# Nanobody substitutions against the flagellar secretion chaperone FliS

Target, FliS from Succinivibrionaceae: MYGRNLRAYQKTNLEAELSVADPHRIVQMMFEGLLERLAQIKGAIERKDYAYKADRVTKALGIVNGLQSALDRSQDPELYERMYALYDYLKELINRASMDLTMEPLDEAARLIAPIKQAWDKITPEAKAEAYARQHG

Starting nanobody, numbered sequentially along the chain: QVQLQESGGGLVQPGGSLRLSCAASGSVSGIRRMGWYRQPPGKQREWVATITSGGSTDYADSVKGRFAISRDNAKNTVYLQMNDLKPEDTAVYYCNAIAGPYASWGQGTQVTVSS

In silico complex, binder last:
């Protein structure tokens, strides 16, 4: 599902750790970071810390853009388009929360991300080794 | 929900031209992106072209310079102008659209390039 565009993301705040992680782990870290940023935006809205909110919104949108641009349409175009649509919608939710200073869109974003991350986390070491061998062999 | 209907397919000789249309109906005000894919005989569906609501376009390398995607917002219709057609362009062409969290697909239109 995700491919060569992950390298464009490597210049983030996690650059050193990302430079040694496999592609599956990189995407896990992006989901983890996104959920963390959503929580930080909620807290910033609650505290009325609007400078911090804006900074965290920018970072969250950056992660979603990275996930979206890493999508590979060549293998499964229907899955690609569904994930692309989902990531577009996540950006809309984050922007809405920021513009309206409401938390409900962030809760919806987290609910949409959670099952995707859960499915991603369940990929076994055997499945990863097989995909790696196919990519290089 | 968005419903898509393709038209304009047919039989054409190499070097010829066709214009495909994709008419969108239903909840069309939220469409942010439309595009074309194609499925050649015996092959997987492949991306051809994309147009955003802002008018930005992008193309697969195999069709750059020969195909042009455009949009008529008043008719909620996207077009694919296909010029200098080659036998390898033979495929079922599918339109798609992205609106909200959903991706929608048309039923496809056949393009056959043959002498």
């Amino acid at each position: 599902m995700y491919g060569r565009n992950l390298r464009a993301y490597q210049k983030t705040n996690l650059e050193a750790e990302l430079s040694v992680a496999d592609p599956h782990r990189i995407v896990q870290m992006m989901f983890e970071g996104l959920l963390e940023r959503l929580a930080q935006i909620k807290g910033a809205i609650e505290r009325k810390d609007y400078a911090y909110k804006a900074d965290r919104v920018t970072k969250a949108l950056g992660i979603v853009n990275g996930l979206q641009s890493a999508l590979d349409r060549s293998q499964d175009p229907e899955l690609y388009e569904r994930m692309y649509a989902l990531y577009d919608y996540l950006k809309e939710l984050i922007n809405r929360a920021s513009m309206d200073l409401t938390m409900e869109p962030l809760d919806e974003a987290a609910r949409l991300i959670a099952p995707i991350k859960q499915a991603w986390d369940k990929i076994t070491p055997e499945a990863k080794a097989e995909a790696y061998a196919r990519q290089h062999g | 929900q968005v419903q898509l209907q393709e038209s304009g397919g047919g039989l054409v000789q190499p070097g010829g031209s066709l214009r495909l249309s994709c008419a969108a109906s239903g909840s069309v005000s939220g469409i942010r992106r439309m595009g074309w894919y194609r499925q050649p005989p015996g092959k997987q569906r492949e991306w051809v072209a994309t147009i955003t609501s802002g008018g930005s376009t992008d193309y697969a390398d195999s069709v750059k310079g020969r195909f042009a995607i455009s949009r008529d917002n008043a008719k909620n219709t996207v077009y694919l102008q296909m010029n200098d057609l080659k036998p390898e362009d033979t495929a079922v062409y599918y339109c798609n659209a992205i609106a909200g969290p959903y991706a929608s697909w048309g039923q496809g239109t056949q393009v056959t390039v043959s002498s």

Each effect below comes from a computer model's assessment of the interface, so neither structures nor outcomes are measured.

## The CDR1 edge

Step 1, R32G, is predicted to boost binding over the starting design. In CDR1, R32 packs against target D88 and forms salt bridges with D88 and E92, whereas glycine keeps no steady contact. The nanobody shifts: its R33 gains target A85, its W47 gains P77, and its Y37 trades P77 and E81 for E78. The long arginine may have held the binder in a less favorable position despite its charge pairing. R32G is carried forward.

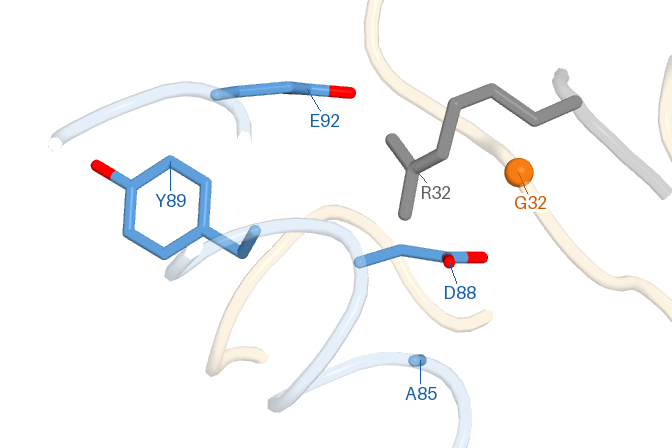
R32G near target A85, D88, Y89 and E92, with the old side chain gray, the new one orange and target residues blue. Here and below, any dashes link polar atoms that lie close in one sampled model; the discussion ignores those that don't recur across predictions.

## CDR2 and the CDR3 tip

Step 2 makes D58G and brings a large predicted loss against the best design so far. D58, in CDR2, lies against target loop residue R73 and forms a salt bridge with it. Glycine offers neither charge nor packing, and the model no longer places the nanobody reliably, suggesting that this pair anchors the complex.

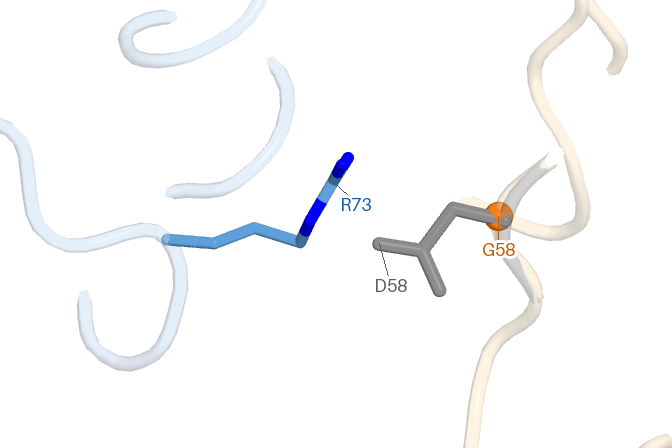
D58G beside target R73, overlaid on the earlier pose.

In step 3, the CDR3 combination G100I+P101L+A103V underperforms badly in silico. Beforehand, G100 grazes target A85, L86 and Y89, P101 rests on Y89 and L112, and A103 brushes R82. The variant has no dependable binding mode. Larger side chains may crowd the loop, and replacing glycine and proline may change its bend, but the causes cannot be separated.

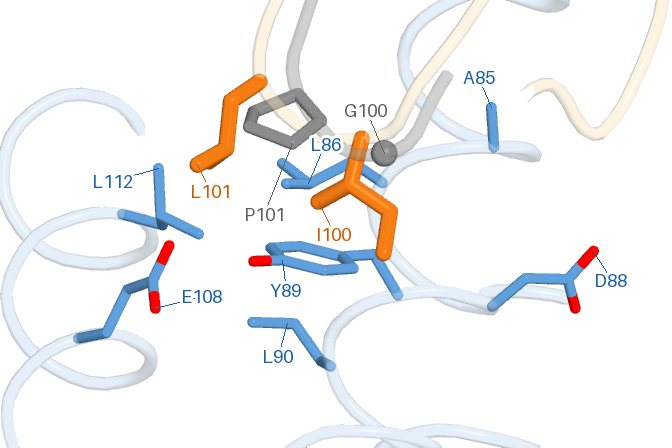
G100I and P101L near target A85, L86, Y89 and L112, overlaid on the earlier pose.

T50N+D58I+I98D, step 4, is predicted to diminish binding sharply. It alters the CDR2 hydrogen bond from T50 to target E81, removes the salt bridge to target R73, and replaces a hydrophobic CDR3 residue lying on target E81, R82 and A85. The new placement is uncertain. Aspartate could be repelled by E81, although losing D58 may be explanation enough.

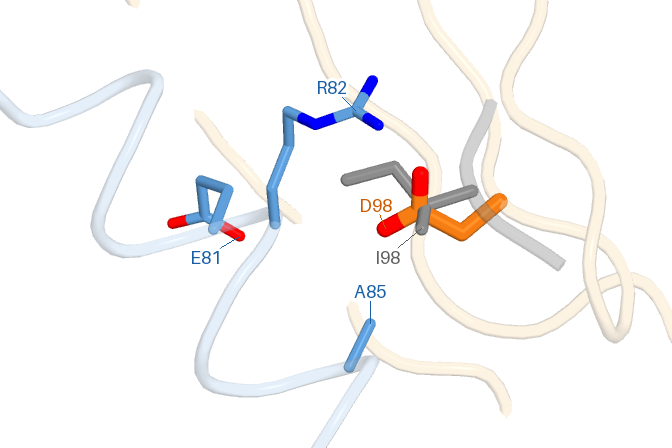
I98D near target E81, R82 and A85, overlaid on the earlier pose.

Step 5 combines D58W+G100L+P101R, for a large predicted loss. No reliable complex emerges. Tryptophan cannot supply the charge that pairs with target R73, and arginine brings a charge to where proline meets the largely nonpolar target Y89 and L112. Either could contribute, as could the added bulk at binder position 100.

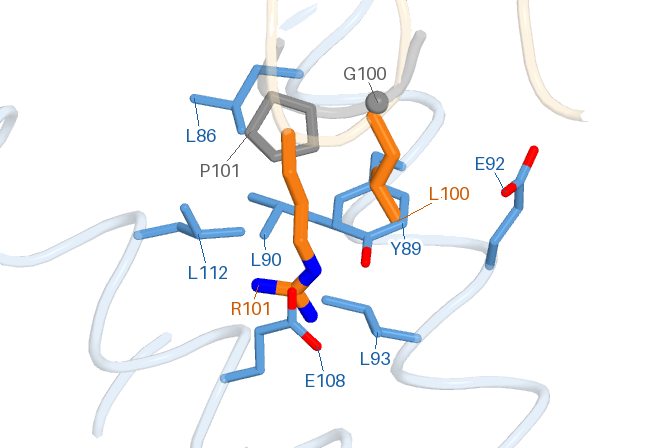
P101R and G100L near target L86, Y89 and L112, overlaid on the earlier pose.

G100V alone, step 6, underperforms the best design so far in silico. Valine packs against target A85, L86 and Y89, which glycine only grazes. However, binder P101 loses its packing on target Y89, and binder D58 its packing on R73. Filling this space seems to cost better contacts elsewhere.

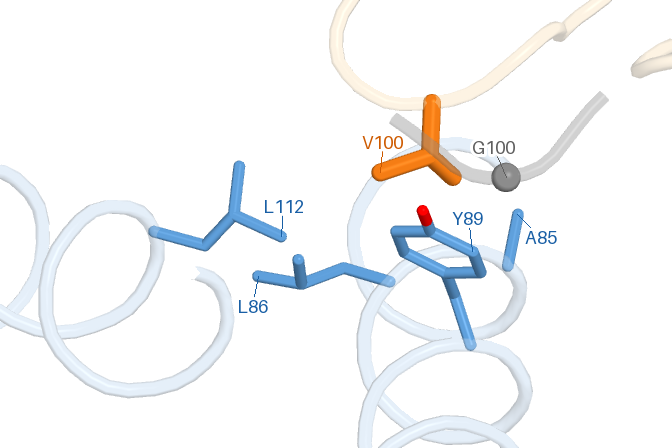
G100V among target A85, L86, Y89 and L112.

## The face over target E81 and A85

Step 7, T50L+I98L+G100K, is predicted to diminish binding. L50 lacks the threonine hydrogen bond to target E81 and only brushes R73. L98 sits on target Y84 and A85, leaving E81 and R82, while K100 lies against target D88 and Y89 and forms a salt bridge with E92. The nanobody moves, undoing the step 1 contact changes at its R33, Y37 and W47. As with R32, a basic residue reaching target E92 accompanies a less favored arrangement, though lysine's role is not isolated.

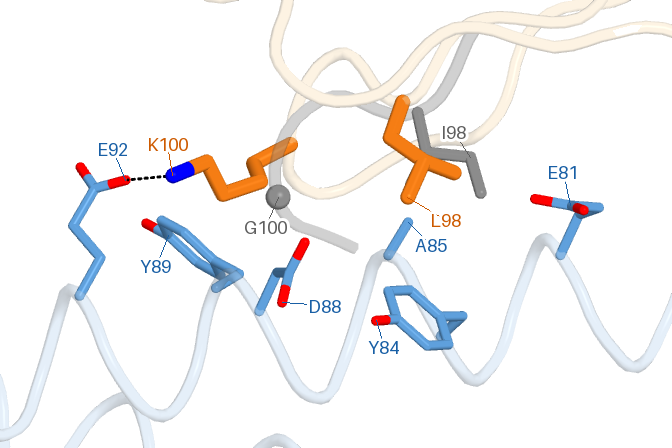
I98L and G100K near target E81, Y84, A85, D88, Y89 and E92, with the old binder overlaid on the new pose.

With R33H+I98D+P101I in step 8, the predicted loss is large. R33, in CDR1, forms a salt bridge with target E81 and lies across Y84 and A85, although it is also close to the like-charged R73. Histidine is shorter and mostly neutral, and the other substitutions disturb both main hydrophobic contacts of CDR3. The model finds no trustworthy placement.

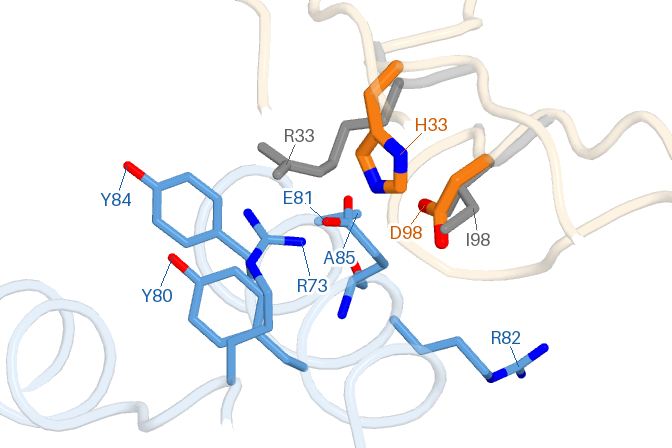
R33H and I98D near target R73, E81, Y84 and A85, overlaid on the earlier pose.

Step 9, R33M+I98V+G100I, also falls far behind in silico, and its binding mode is unresolved. Methionine keeps a long side chain but cannot pair with the charge of target E81. Valine shortens the residue covering target A85, and isoleucine adds branching where valine was already disfavored at position 100.

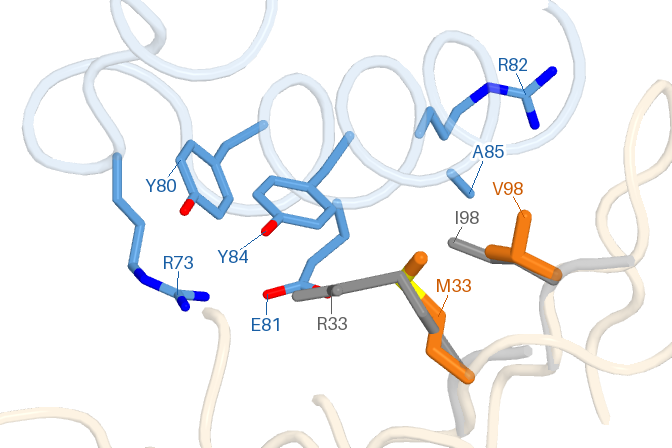
R33M and I98V near target E81, R82, Y84 and A85, overlaid on the earlier pose.

In step 10, R33Q+D58T+G100L is predicted to diminish binding greatly. Glutamine and threonine can form hydrogen bonds, but neither can sustain the salt bridges to target E81 and R73. Leucine also enlarges the CDR3 tip. With no reliable structure, the share of each remains unknown.

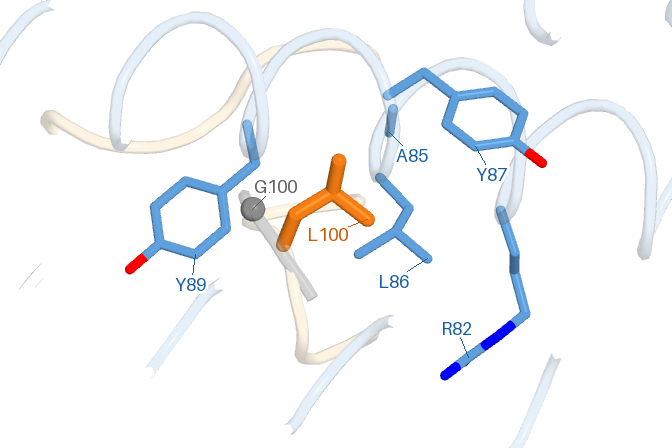
G100L near target A85, L86 and Y89, overlaid on the earlier pose.

Step 11 introduces D58N+I98F+P101V, a large predicted loss. Asparagine removes the charge facing target R73, phenylalanine needs more room over A85, and valine gives up the proline ring against Y89 and L112. The complex is again poorly defined, so the CDR3 substitutions cannot be judged separately.

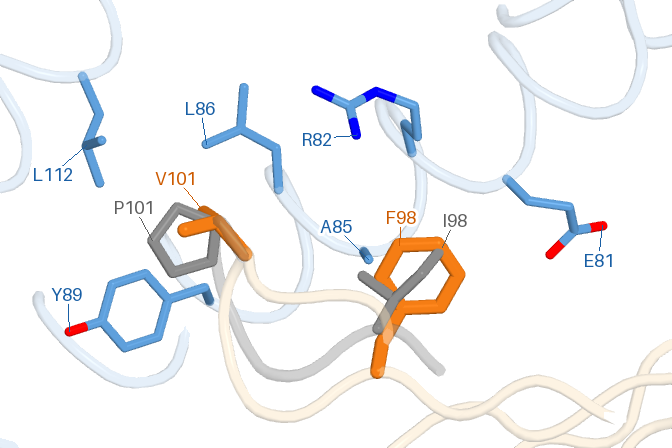
P101V and I98F near target E81, A85, Y89 and L112.

T50E+I98H+A103L, step 12, leaves predicted binding about unchanged. E50 trades the hydrogen bond to target E81 for a salt bridge with R73, while sitting near E81's like charge. H98 hydrogen bonds to target E81 and packs on Y84 and A85, and L103 lies against E81 and R82. As the nanobody shifts, its Y37 gains hydrogen bonds to target R73 and E81, but its R33 loses the E81 salt bridge. These exchanges appear to cancel, and the variant is not retained.

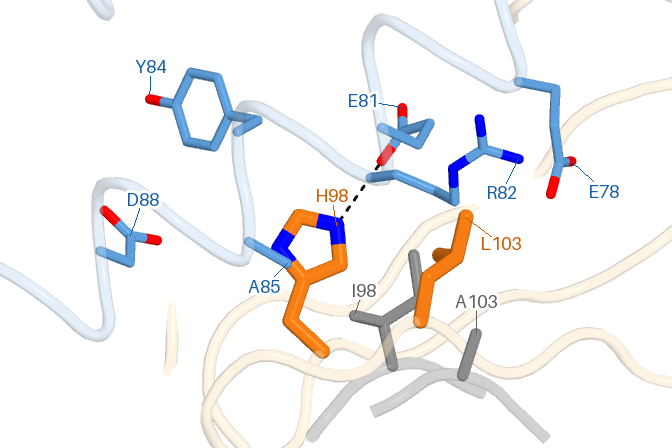
I98H and A103L near target E81, R82, Y84 and A85.

## The rim and neighboring contacts

Step 13, G32S+S53R+A103S, delivers a predicted gain. CDR2 position 53, previously without a steady contact, now forms a salt bridge with target E92. S32 lightly touches target A85, and S103 brushes R82 as alanine did. Reaching E92 from CDR2 without moving the nanobody is a plausible benefit, though R53 is not tested alone. All three substitutions are kept.

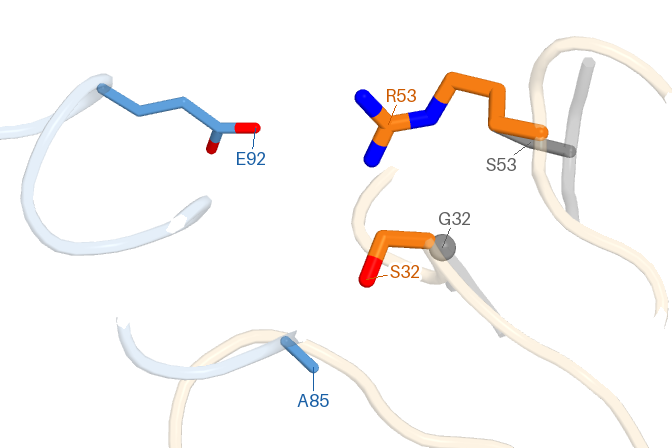
S53R and G32S near target A85 and E92.

In step 14, G54R+I98L+Y102D outperforms that design in silico and becomes the best design so far. L98 covers the same target residues as isoleucine: E81, R82 and A85. Binder positions 54 and 102 have no steady target contact before or after, so the contacts do not explain the gain. Leucine's presence in the step 7 loss evidently does not rule it out.

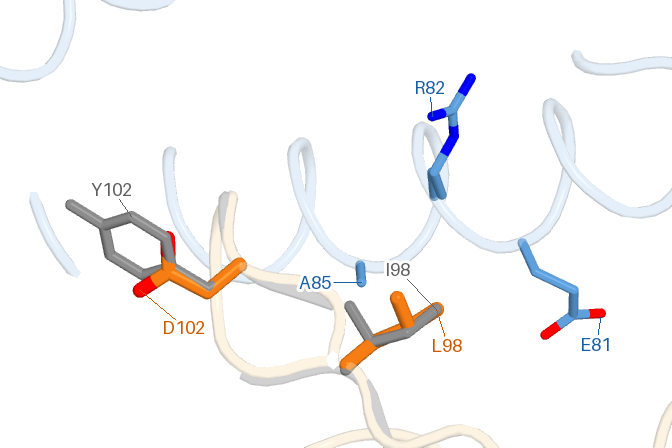
I98L and Y102D, with target E81, R82 and A85.

V28T+R54D+P101Y, step 15, is predicted to diminish binding steeply. Binder positions 28 and 54 stay clear of the target. Y101 abandons the proline's contacts with target Y89 and L112, instead packing on R82 and L86 and making a backbone hydrogen bond to R82. Leaving that hydrophobic patch is a likely cost, although the charge reversal at position 54 could also matter.

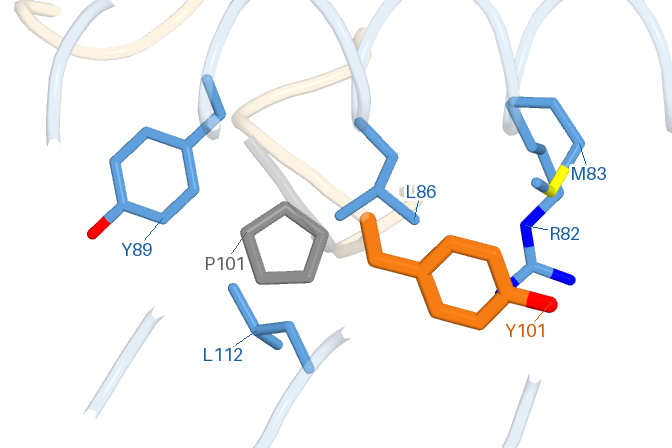
P101Y near target R82, L86, Y89 and L112.

Step 16 tests D58N alone and gives a large predicted loss, with no dependable placement. Asparagine is nearly the same size and shape as aspartate but cannot form a salt bridge with target R73. Together with D58G, this points to the negative charge as the important feature.

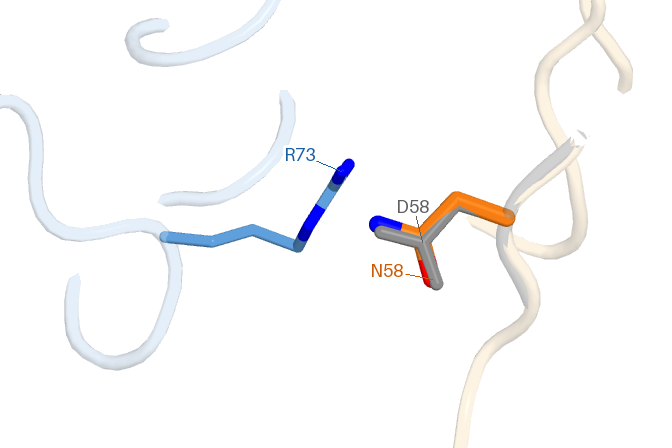
D58N beside target R73, overlaid on the earlier pose.

Step 17, S32V+T50V+R53F, underperforms by a wide margin in silico. Three polar residues become hydrophobic: S32 near target A85, T50 on E81, and R53, which by now only grazes E92. Valine resembles threonine but lacks the hydroxyl that bonds to target E81. That may contribute, but the variant's structure is too uncertain to tell.

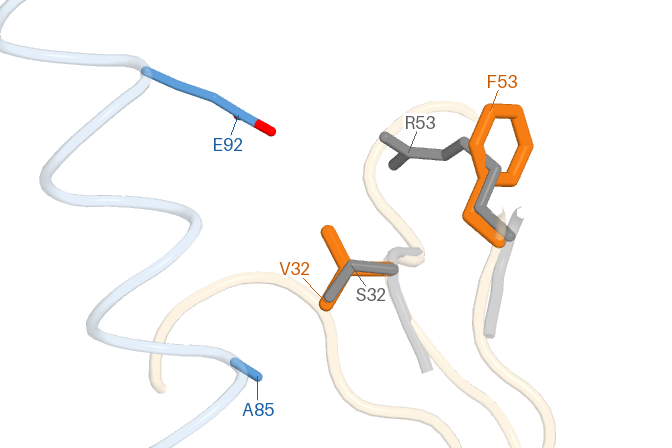
S32V and R53F near target A85 and E92, overlaid on the earlier pose.

## The whole interface

The best design overall comes from step 14 and carries R32S+S53R+G54R+I98L+Y102D+A103S. It has a confidently modelled interface and a large predicted gain over the start.

Final sequence: QVQLQESGGGLVQPGGSLRLSCAASGSVSGISRMGWYRQPPGKQREWVATITRRGSTDYADSVKGRFAISRDNAKNTVYLQMNDLKPEDTAVYYCNALAGPDSSWGQGTQVTVSS

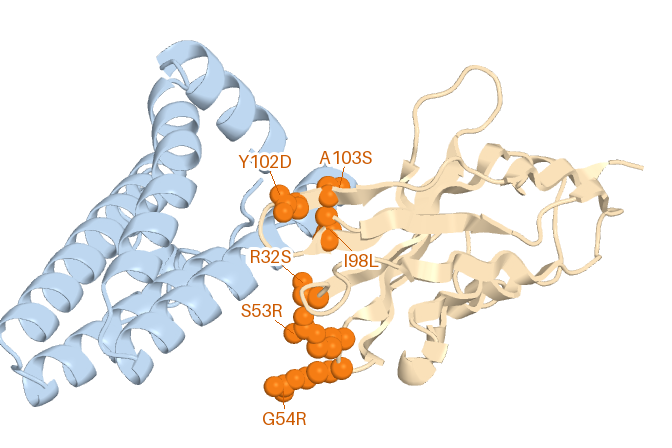
The final complex, with the target pale blue, the binder pale orange and side chains that differ from the start as orange spheres.

The predictions favor charge pairing at one end of the site and compact hydrophobic packing at the other. The clearest preference is for aspartate at binder position 58, opposite target R73. Target E81 is well served by binder R33 and the hydroxyl of T50, though neither is tested alone and step 12 finds a comparable arrangement. The binder framework adds support, with Y37, R45 and W105 on target E78 and W47 on R73 and P77.

In CDR3, the predictions favor leucine or isoleucine at 98 over target E81, R82 and A85, glycine at 100, and proline at 101 against target Y89 and L112. At the rim, they favor a small residue at binder position 32 and accept arginine at 53. They argue against neutralizing D58, enlarging G100, or making combinations that replace R33 or P101. An extra contact appears to be of little value if it displaces those already holding the nanobody in place.